The target is a type II toxin-antitoxin system PemK/MazF family toxin from Actinopolymorpha.

Target sequence: MRRGEIWRYVSKGFGRERLVVVVSTDAINGSPGQGWFLALEVTPEDPGHLLAVELPGTGWVTPQQLDALYQRSCVEQAGLVEHDVMERVASMLRIALDL

Starting nanobody, numbered sequentially along the chain: EVQLLESGGGLVQPGGSLRLSCAASGRTSGLFNMAWFRQAPGKERELVSEINLFGTAHYADSVKGRFTISRDNSKNTLYLQMNSLKPEDTAVYYCNALVLRRLSLDEYWGQGTLVTVSS

Here is the predicted structure of the unmutated complex.
């Protein structure tokens, strides 16, 4: 699992599949014994949020969807976000977290 | 070293309500997601509900519409309002917190609080 990957995410007892983009650093993603990662849920339609970022061909992310998720609940890699798009996602997170 | 202290568990009749609290103390800088898990006798521990920094919550299908998770970031306290309780909700409820450190997400657990739903 690497930053910028898009995964299908299914949590037991939580009825729907989510599409998520990995935003945690690869030091966290690859740490031995680390089961958690940070992600943004991707929605299929423009949410109208001022800080929303489009992932071309995939959907939209907003800071409101920032979550810590469990790596073993990722069932299938669904894509990879282009580097320039991931830079816009990073800029959005810096603004939303006041970094 | 984060300590999580749950309270509010007890015995309640079916249809009743309880409110659980979990106070986080210690090195809480970087406190990120908080959640409630539960474990019934003979069953695996399961996620009940989680809430992110922005107040966005998710619920297990079995509790949707009956339970409400919330947090007060100024007090580092997590809540679970449990309404319309059923015997199947009987379990030990655990507070869970993830703290974002420089190179890790550190996971902490409370000791649990017992909820018994019985006539």
């Amino acid at each position: 699992m690497r930053r910028g990957e898009i995964w299908r995410y299914v949590s037991k007892g939580f009825g729907r599949e989510r599409l998520v983009v990995v935003v945690s650093t690869d030091a966290i993603n690859g740490s031995p014994g680390q089961g958690w990662f940070l992600a943004l849920e991707v929605t299929p339609e423009d949410p109208g949020h001022l800080l929303a970022v489009e992932l071309p061909g995939t959907g939209w992310v907003t800071p409101q969807q920032l979550d810590a998720l469990y790596q073993r609940s990722c069932v299938e890699q669904a894509g990879l976000v282009e580097h320039d798009v991931m830079e816009r996602v990073a800029s959005m997170l810096r603004i939303a977290l006041d970094l | 070293e984060v300590q999580l202290l749950e309270s509010g568990g007890g015995l309640v009749q079916p249809g009743g309500s309880l409110r659980l609290s979990c106070a986080a103390s210690g090195r809480t800088s970087g406190l990120f997601n908080m959640a409630w898990f539960r474990q019934a006798p003979g069953k695996e521990r399961e996620l009940v509900s989680e809430i992110n920094l922005f107040g966005t919550a998710h619920y297990a299908d079995s509790v949707k519409g009956r339970f409400t998770i919330s947090r007060d970031n100024s007090k580092n306290t997590l809540y679970l309002q449990m309404n319309s309780l059923k015997p199947e909700d009987t379990a030990v409820y655990y507070c869970n917190a993830l703290v974002l450190r420089r190179l890790s997400l550190d996971e902490y657990w409370g000791q649990g609080t017992l909820v018994t739903v019985s006539s």

All structures and outcomes here come from computation, not from experiment.

## Variant 1

Q: What do F32M in CDR1 and H58E in CDR2 do to the starting nanobody?

A: The pair is predicted to be helpful, and this variant becomes the template, the design that receives further mutations. Binder H58 lay against target F14 and R18; E58 keeps F14 and forms a salt bridge with target R16. Binder F32 touched target L38, L66, D67 and A68, while M32 keeps only L38. The new charge pairing may explain the gain, but neither mutation is tested alone.

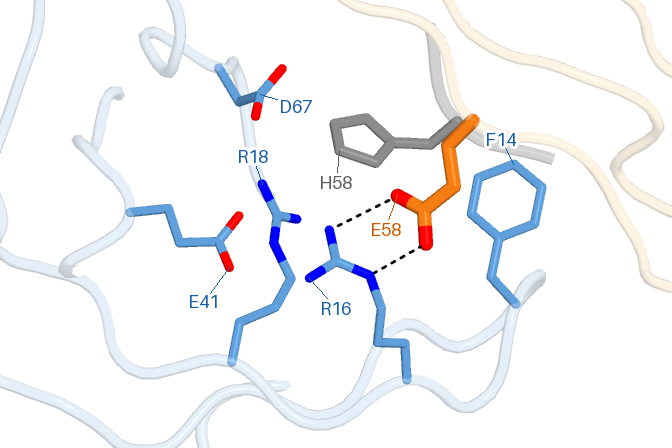
H58E near target F14, R16 and R18, with the old side chain gray, the new one orange and target residues blue. Only one of the repeated predictions is pictured each time, with dashes for its possible hydrogen bonds; the text counts only contacts that most of the models share.

## Variant 2

Q: How does the template respond to F54H in CDR2 and E107M in CDR3?

A: These mutations are predicted to be very harmful. In the template, F54 sits among target P63, Q64, L66, A96 and L97, and E107 rests on target W36. The variant has no reliable placement, so its contacts are unknown. Polar histidine may suit that mostly hydrophobic patch poorly.

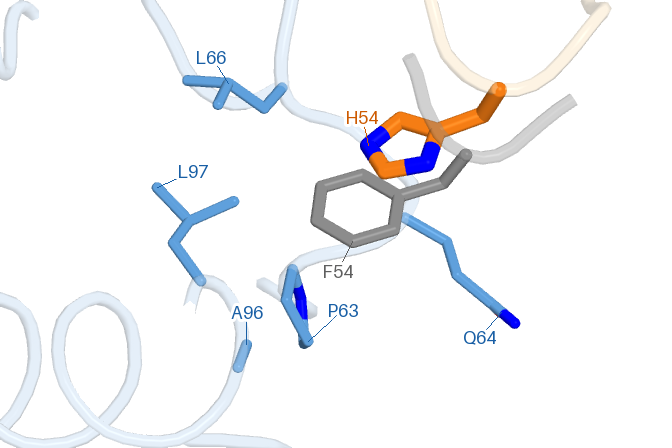
F54H with target P63, Q64, L66, A96 and L97.

## Variant 3

Q: What if E107M is paired with R101L, also in CDR3?

A: This too is predicted to be very harmful, and the complex cannot be modelled with confidence. Binder R101 only grazed target I28, so suspicion falls on the recurring E107M, beside target W36, without proof.

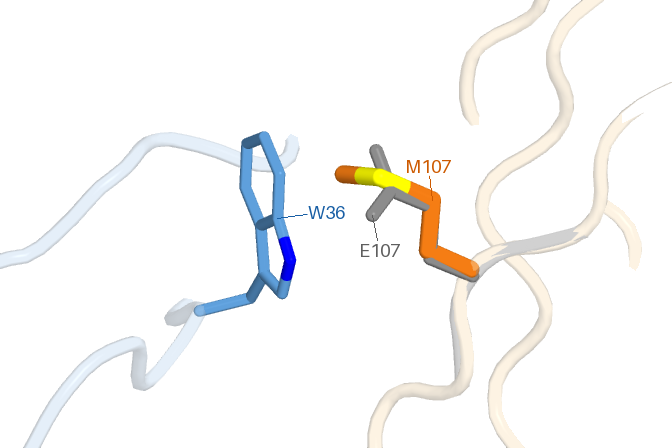
E107M beside target W36, overlaid on the template's pose.

## Variant 4

Q: What follows from N52E in CDR2 and L105I in CDR3?

A: A strongly harmful effect is predicted, with no dependable binding geometry. Binder N52 hydrogen-bonded to the backbone of target Q64 and L66, while L105 lay against target W36, F37, L38 and A68. Glutamate is longer than asparagine and lacks its hydrogen-bond donor, so it probably cannot reproduce those bonds.

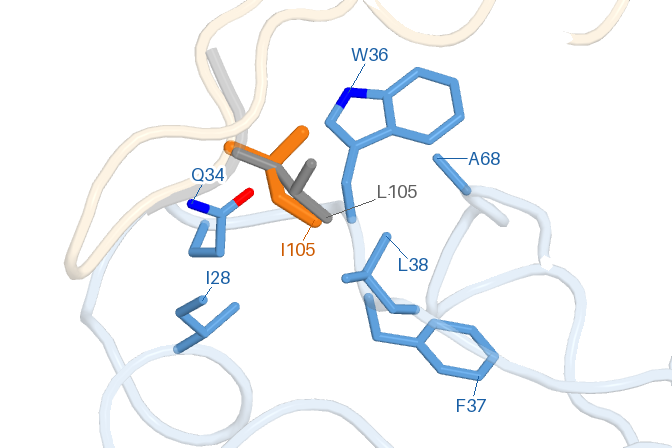
L105I among target W36, F37, L38 and A68.

## Variant 5

Q: How do M32Y in CDR1 and the reversion E58H in CDR2 fare?

A: They are predicted to be very harmful, leaving the binder's position uncertain. Histidine gives up the negative charge that paired with target R16, and tyrosine adds bulk and a hydroxyl near target L38. The starting nanobody accommodated H58 and F32, so that hydroxyl may be part of the problem.

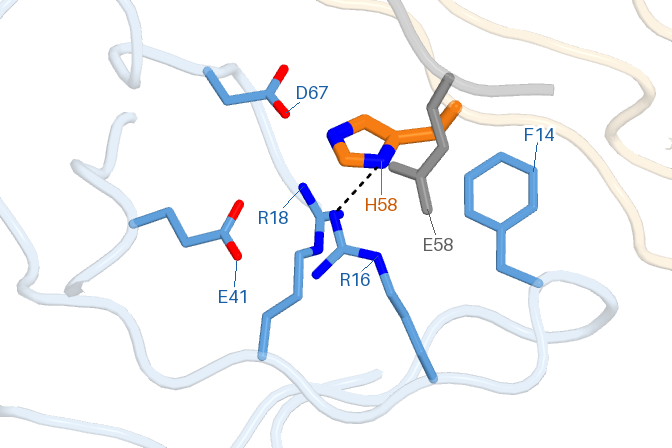
E58H near target F14, R16 and R18.

## Variant 6

Q: What happens when L105I joins L98Q in CDR3?

A: The combination is predicted to be harmless but no improvement, so the template stays. Binder Q98 touches target W36 and A68, as leucine did. I105 keeps target W36, F37 and L38, exchanging A68 for I28. This tolerance suggests that N52E was the main trouble in variant 4.

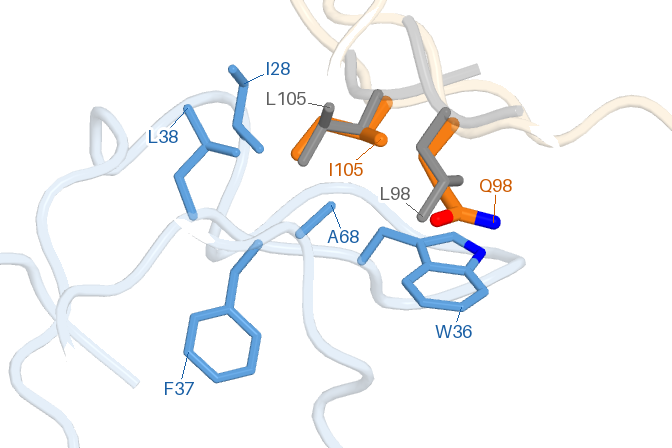
L105I and L98Q with target I28, W36, F37, L38 and A68.

## Variant 7

Q: What is the effect of L98R and L103I, both in CDR3?

A: They are predicted to be neutral and are not carried forward. Binder R98 retains target W36 and A68 and adds a hydrogen bond to the A68 backbone. L103 only brushed target A27 and I28, whereas I103 settles against A27. Added contacts need not mean a better design.

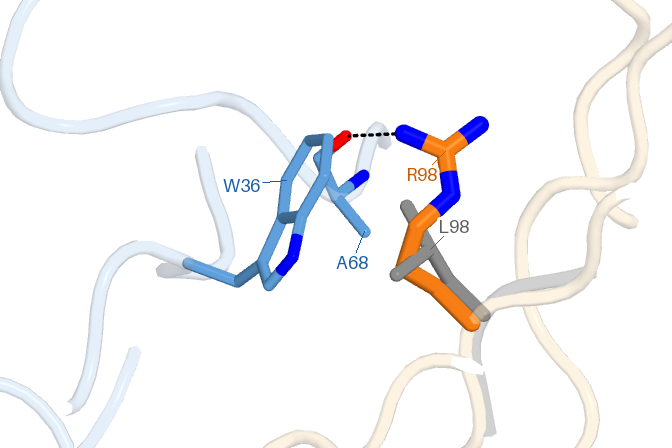
L98R beside target W36 and A68.

## Variant 8

Q: Where do N33R in CDR1 and E107T in CDR3 lead?

A: The change is predicted to be severely harmful, and no trustworthy complex emerges. Binder N33 hydrogen-bonded to target D67 and the backbone of A68. Arginine complements the charge of D67 but may be too long to fit. Replacing binder E107 beside target W36 could also be responsible.

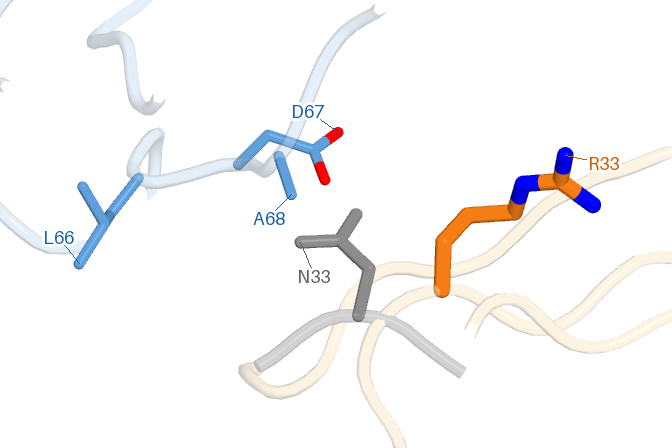
N33R with target L66, D67 and A68.

## Variant 9

Q: How does a CDR3 carrying L98V and L103D compare with the template?

A: These mutations are predicted to be helpful, and both enter the template. The smaller V98 still reaches target W36 and A68. Where L103 skimmed target A27 and I28, D103 makes a backbone hydrogen bond to target S31. Binder L105 loses target A68. A polar residue may suit the lightly engaged position 103, though the two contributions cannot be separated.

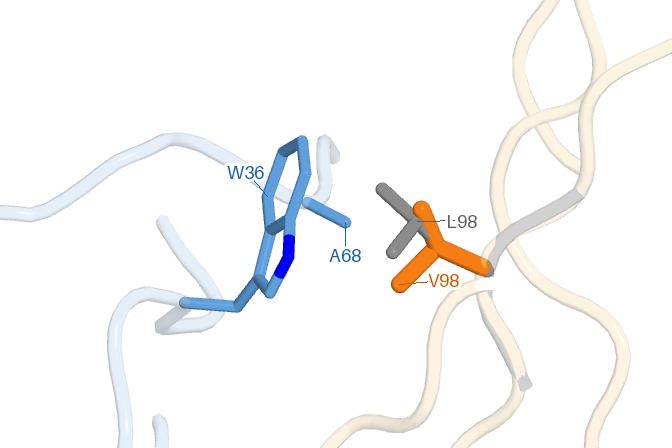
L98V beside target W36 and A68.

## Variant 10

Q: What do N52Q and Y59L in CDR2 do to the new template?

A: They are predicted to be very harmful. Binder Q52 bonds to target D67 instead of the backbone of Q64 and L66. Binder F54 loses target L66, and E50 comes close to the similarly charged target D67. Position 59 hardly reaches target F14 either way, so glutamine's extra length is the likelier cause.

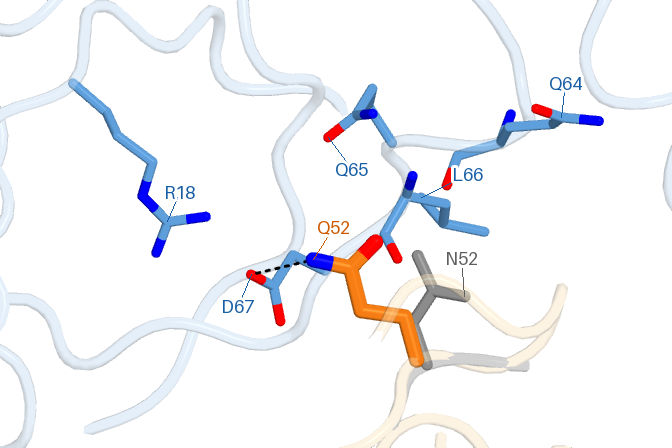
N52Q near target Q64, L66 and D67.

## Variant 11

Q: And what about N52H with T56K, also in CDR2?

A: The prediction is again strongly harmful. Binder N52 and T56 both bonded to the target backbone, and neither replacement does. H52 rests on target D67. K56 gains a salt bridge with target E41 and a hydrogen bond to Q65, but approaches the target's positive R16 and R18. Lost backbone bonds and repulsion plausibly outweigh the gains.

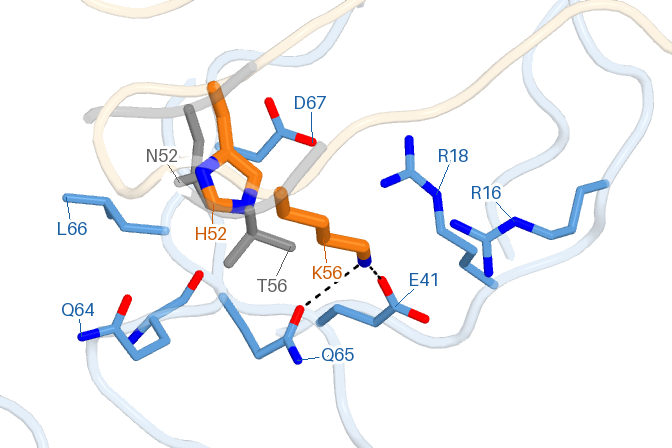
N52H and T56K with target R16, R18, E41, Q64, Q65 and D67.

## Variant 12

Q: What comes of two tryptophans, N33W in CDR1 and E50W in CDR2?

A: Together they are predicted to be very harmful. Binder W33 touches target W36 and A68 without asparagine's hydrogen bonds. W50 keeps target F14 and adds D67. Binder M32 loses target L38 and F54 loses target L66, suggesting that the large rings shift their neighbours.

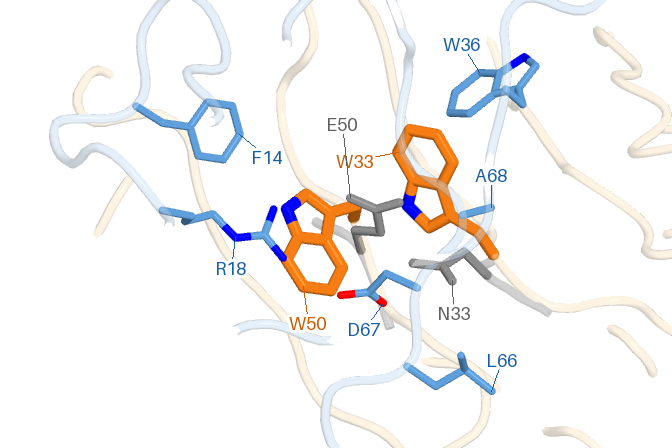
N33W and E50W with target F14, W36, D67 and A68.

## Variant 13

Q: How do D103A and E107I in CDR3 perform?

A: This pair is predicted to be highly harmful. Binder A103 loses the backbone hydrogen bond to target S31. I107 still meets target W36, but binder V98 no longer does. Both mutations remove a negative charge from the loop, and either could matter.

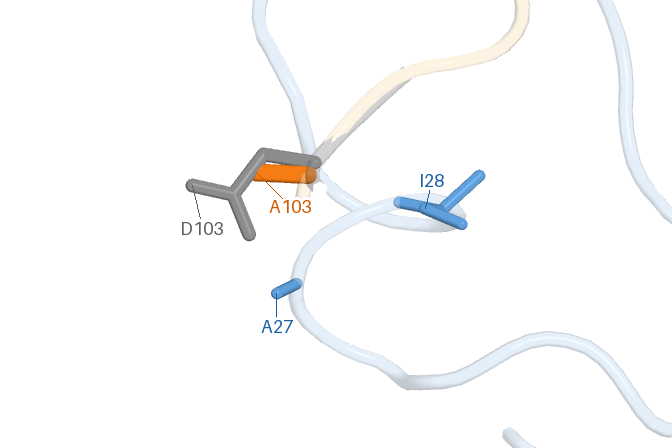
D103A near target A27 and I28.

## Variant 14

Q: What results from N33M in CDR1 and T56S in CDR2?

A: A very harmful outcome is predicted. Binder M33 stays against target D67 and A68 but bonds to neither, and S56 loses threonine's bond to the target Q64 backbone. Binder M32 also leaves target L38. Simple contact appears to be a poor substitute for hydrogen bonding here.

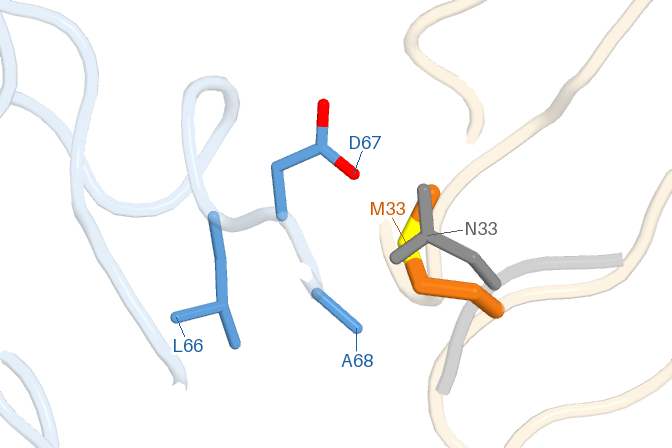
N33M with target L66, D67 and A68.

## Variant 15

Q: What if CDR3 trades two arginines through R101S and R102G?

A: The exchange is predicted to be harmless, with no gain, and the template is retained. Both arginines only grazed target I28; G102 still does, while S101 has no lasting contact. Binder L100 shifts from target L38 to I28. These long side chains seem to contribute little.

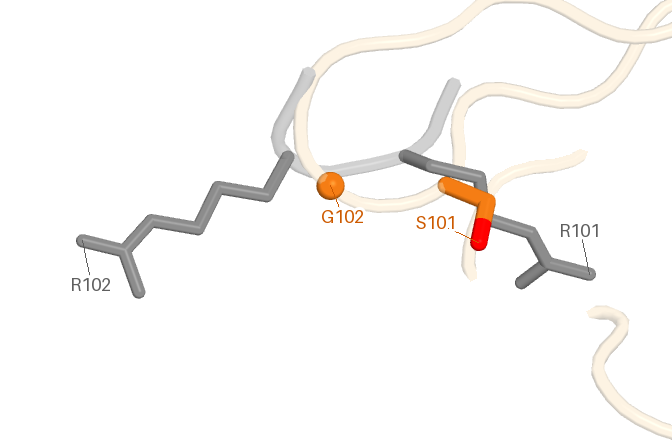
R101S and R102G, with no target residue near enough to draw.

## Variant 16

Q: How do S104G and E107D in CDR3 turn out?

A: They are predicted to be very harmful. Binder D107 touches target W36 as glutamate did, and position 104 loses only a faint contact with target Q34. The contacts do not explain so large an effect.

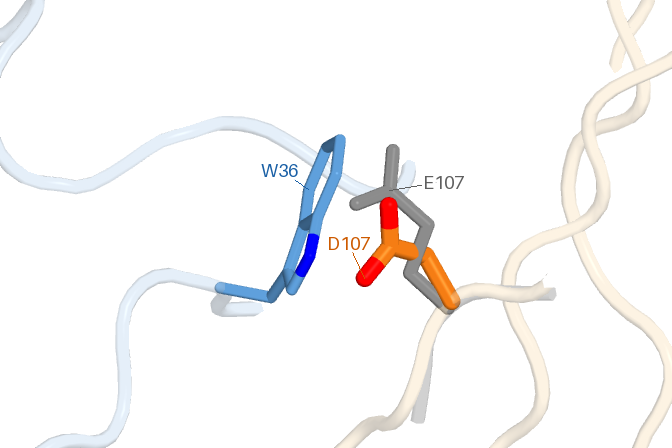
E107D beside target W36.

## The final design

The best design is variant 9, carrying F32M, H58E, L98V and L103D. It is predicted to be far better than the starting nanobody, and its interface is modelled with confidence.

Final sequence: EVQLLESGGGLVQPGGSLRLSCAASGRTSGLMNMAWFRQAPGKERELVSEINLFGTAEYADSVKGRFTISRDNSKNTLYLQMNSLKPEDTAVYYCNAVVLRRDSLDEYWGQGTLVTVSS

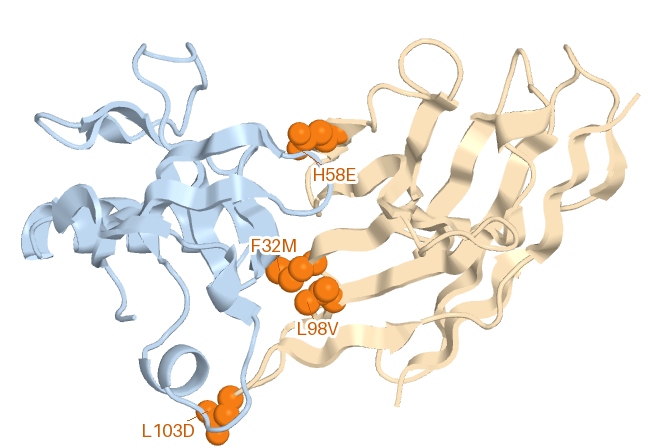
The final complex, with the target pale blue, the binder pale orange and side chains that differ from the start as orange spheres.

## What this target wants

The predictions favor short hydrogen-bonding side chains on the binder: N33 facing target D67 and A68, N52 facing the target backbone at Q64 and L66, and T56 facing that of Q64. Around them they favor hydrophobic contact, with F54 in the patch containing target L66 and L97, M32 and L100 on target L38, and leucine or isoleucine at 105 against target W36, F37 and L38.

The preferred design also has E58 paired with target R16, compact V98 by target W36 and D103 near target S31. Binder positions 98, 101 and 102 appear tolerant of change.

The predictions argue against longer side chains at binder positions 33 and 52, a polar replacement for F54, and positive charge near target R16 and R18. They also favor keeping binder E107, since every variant replacing it fares much worse. Because mutations come in pairs, each single-position preference remains an inference.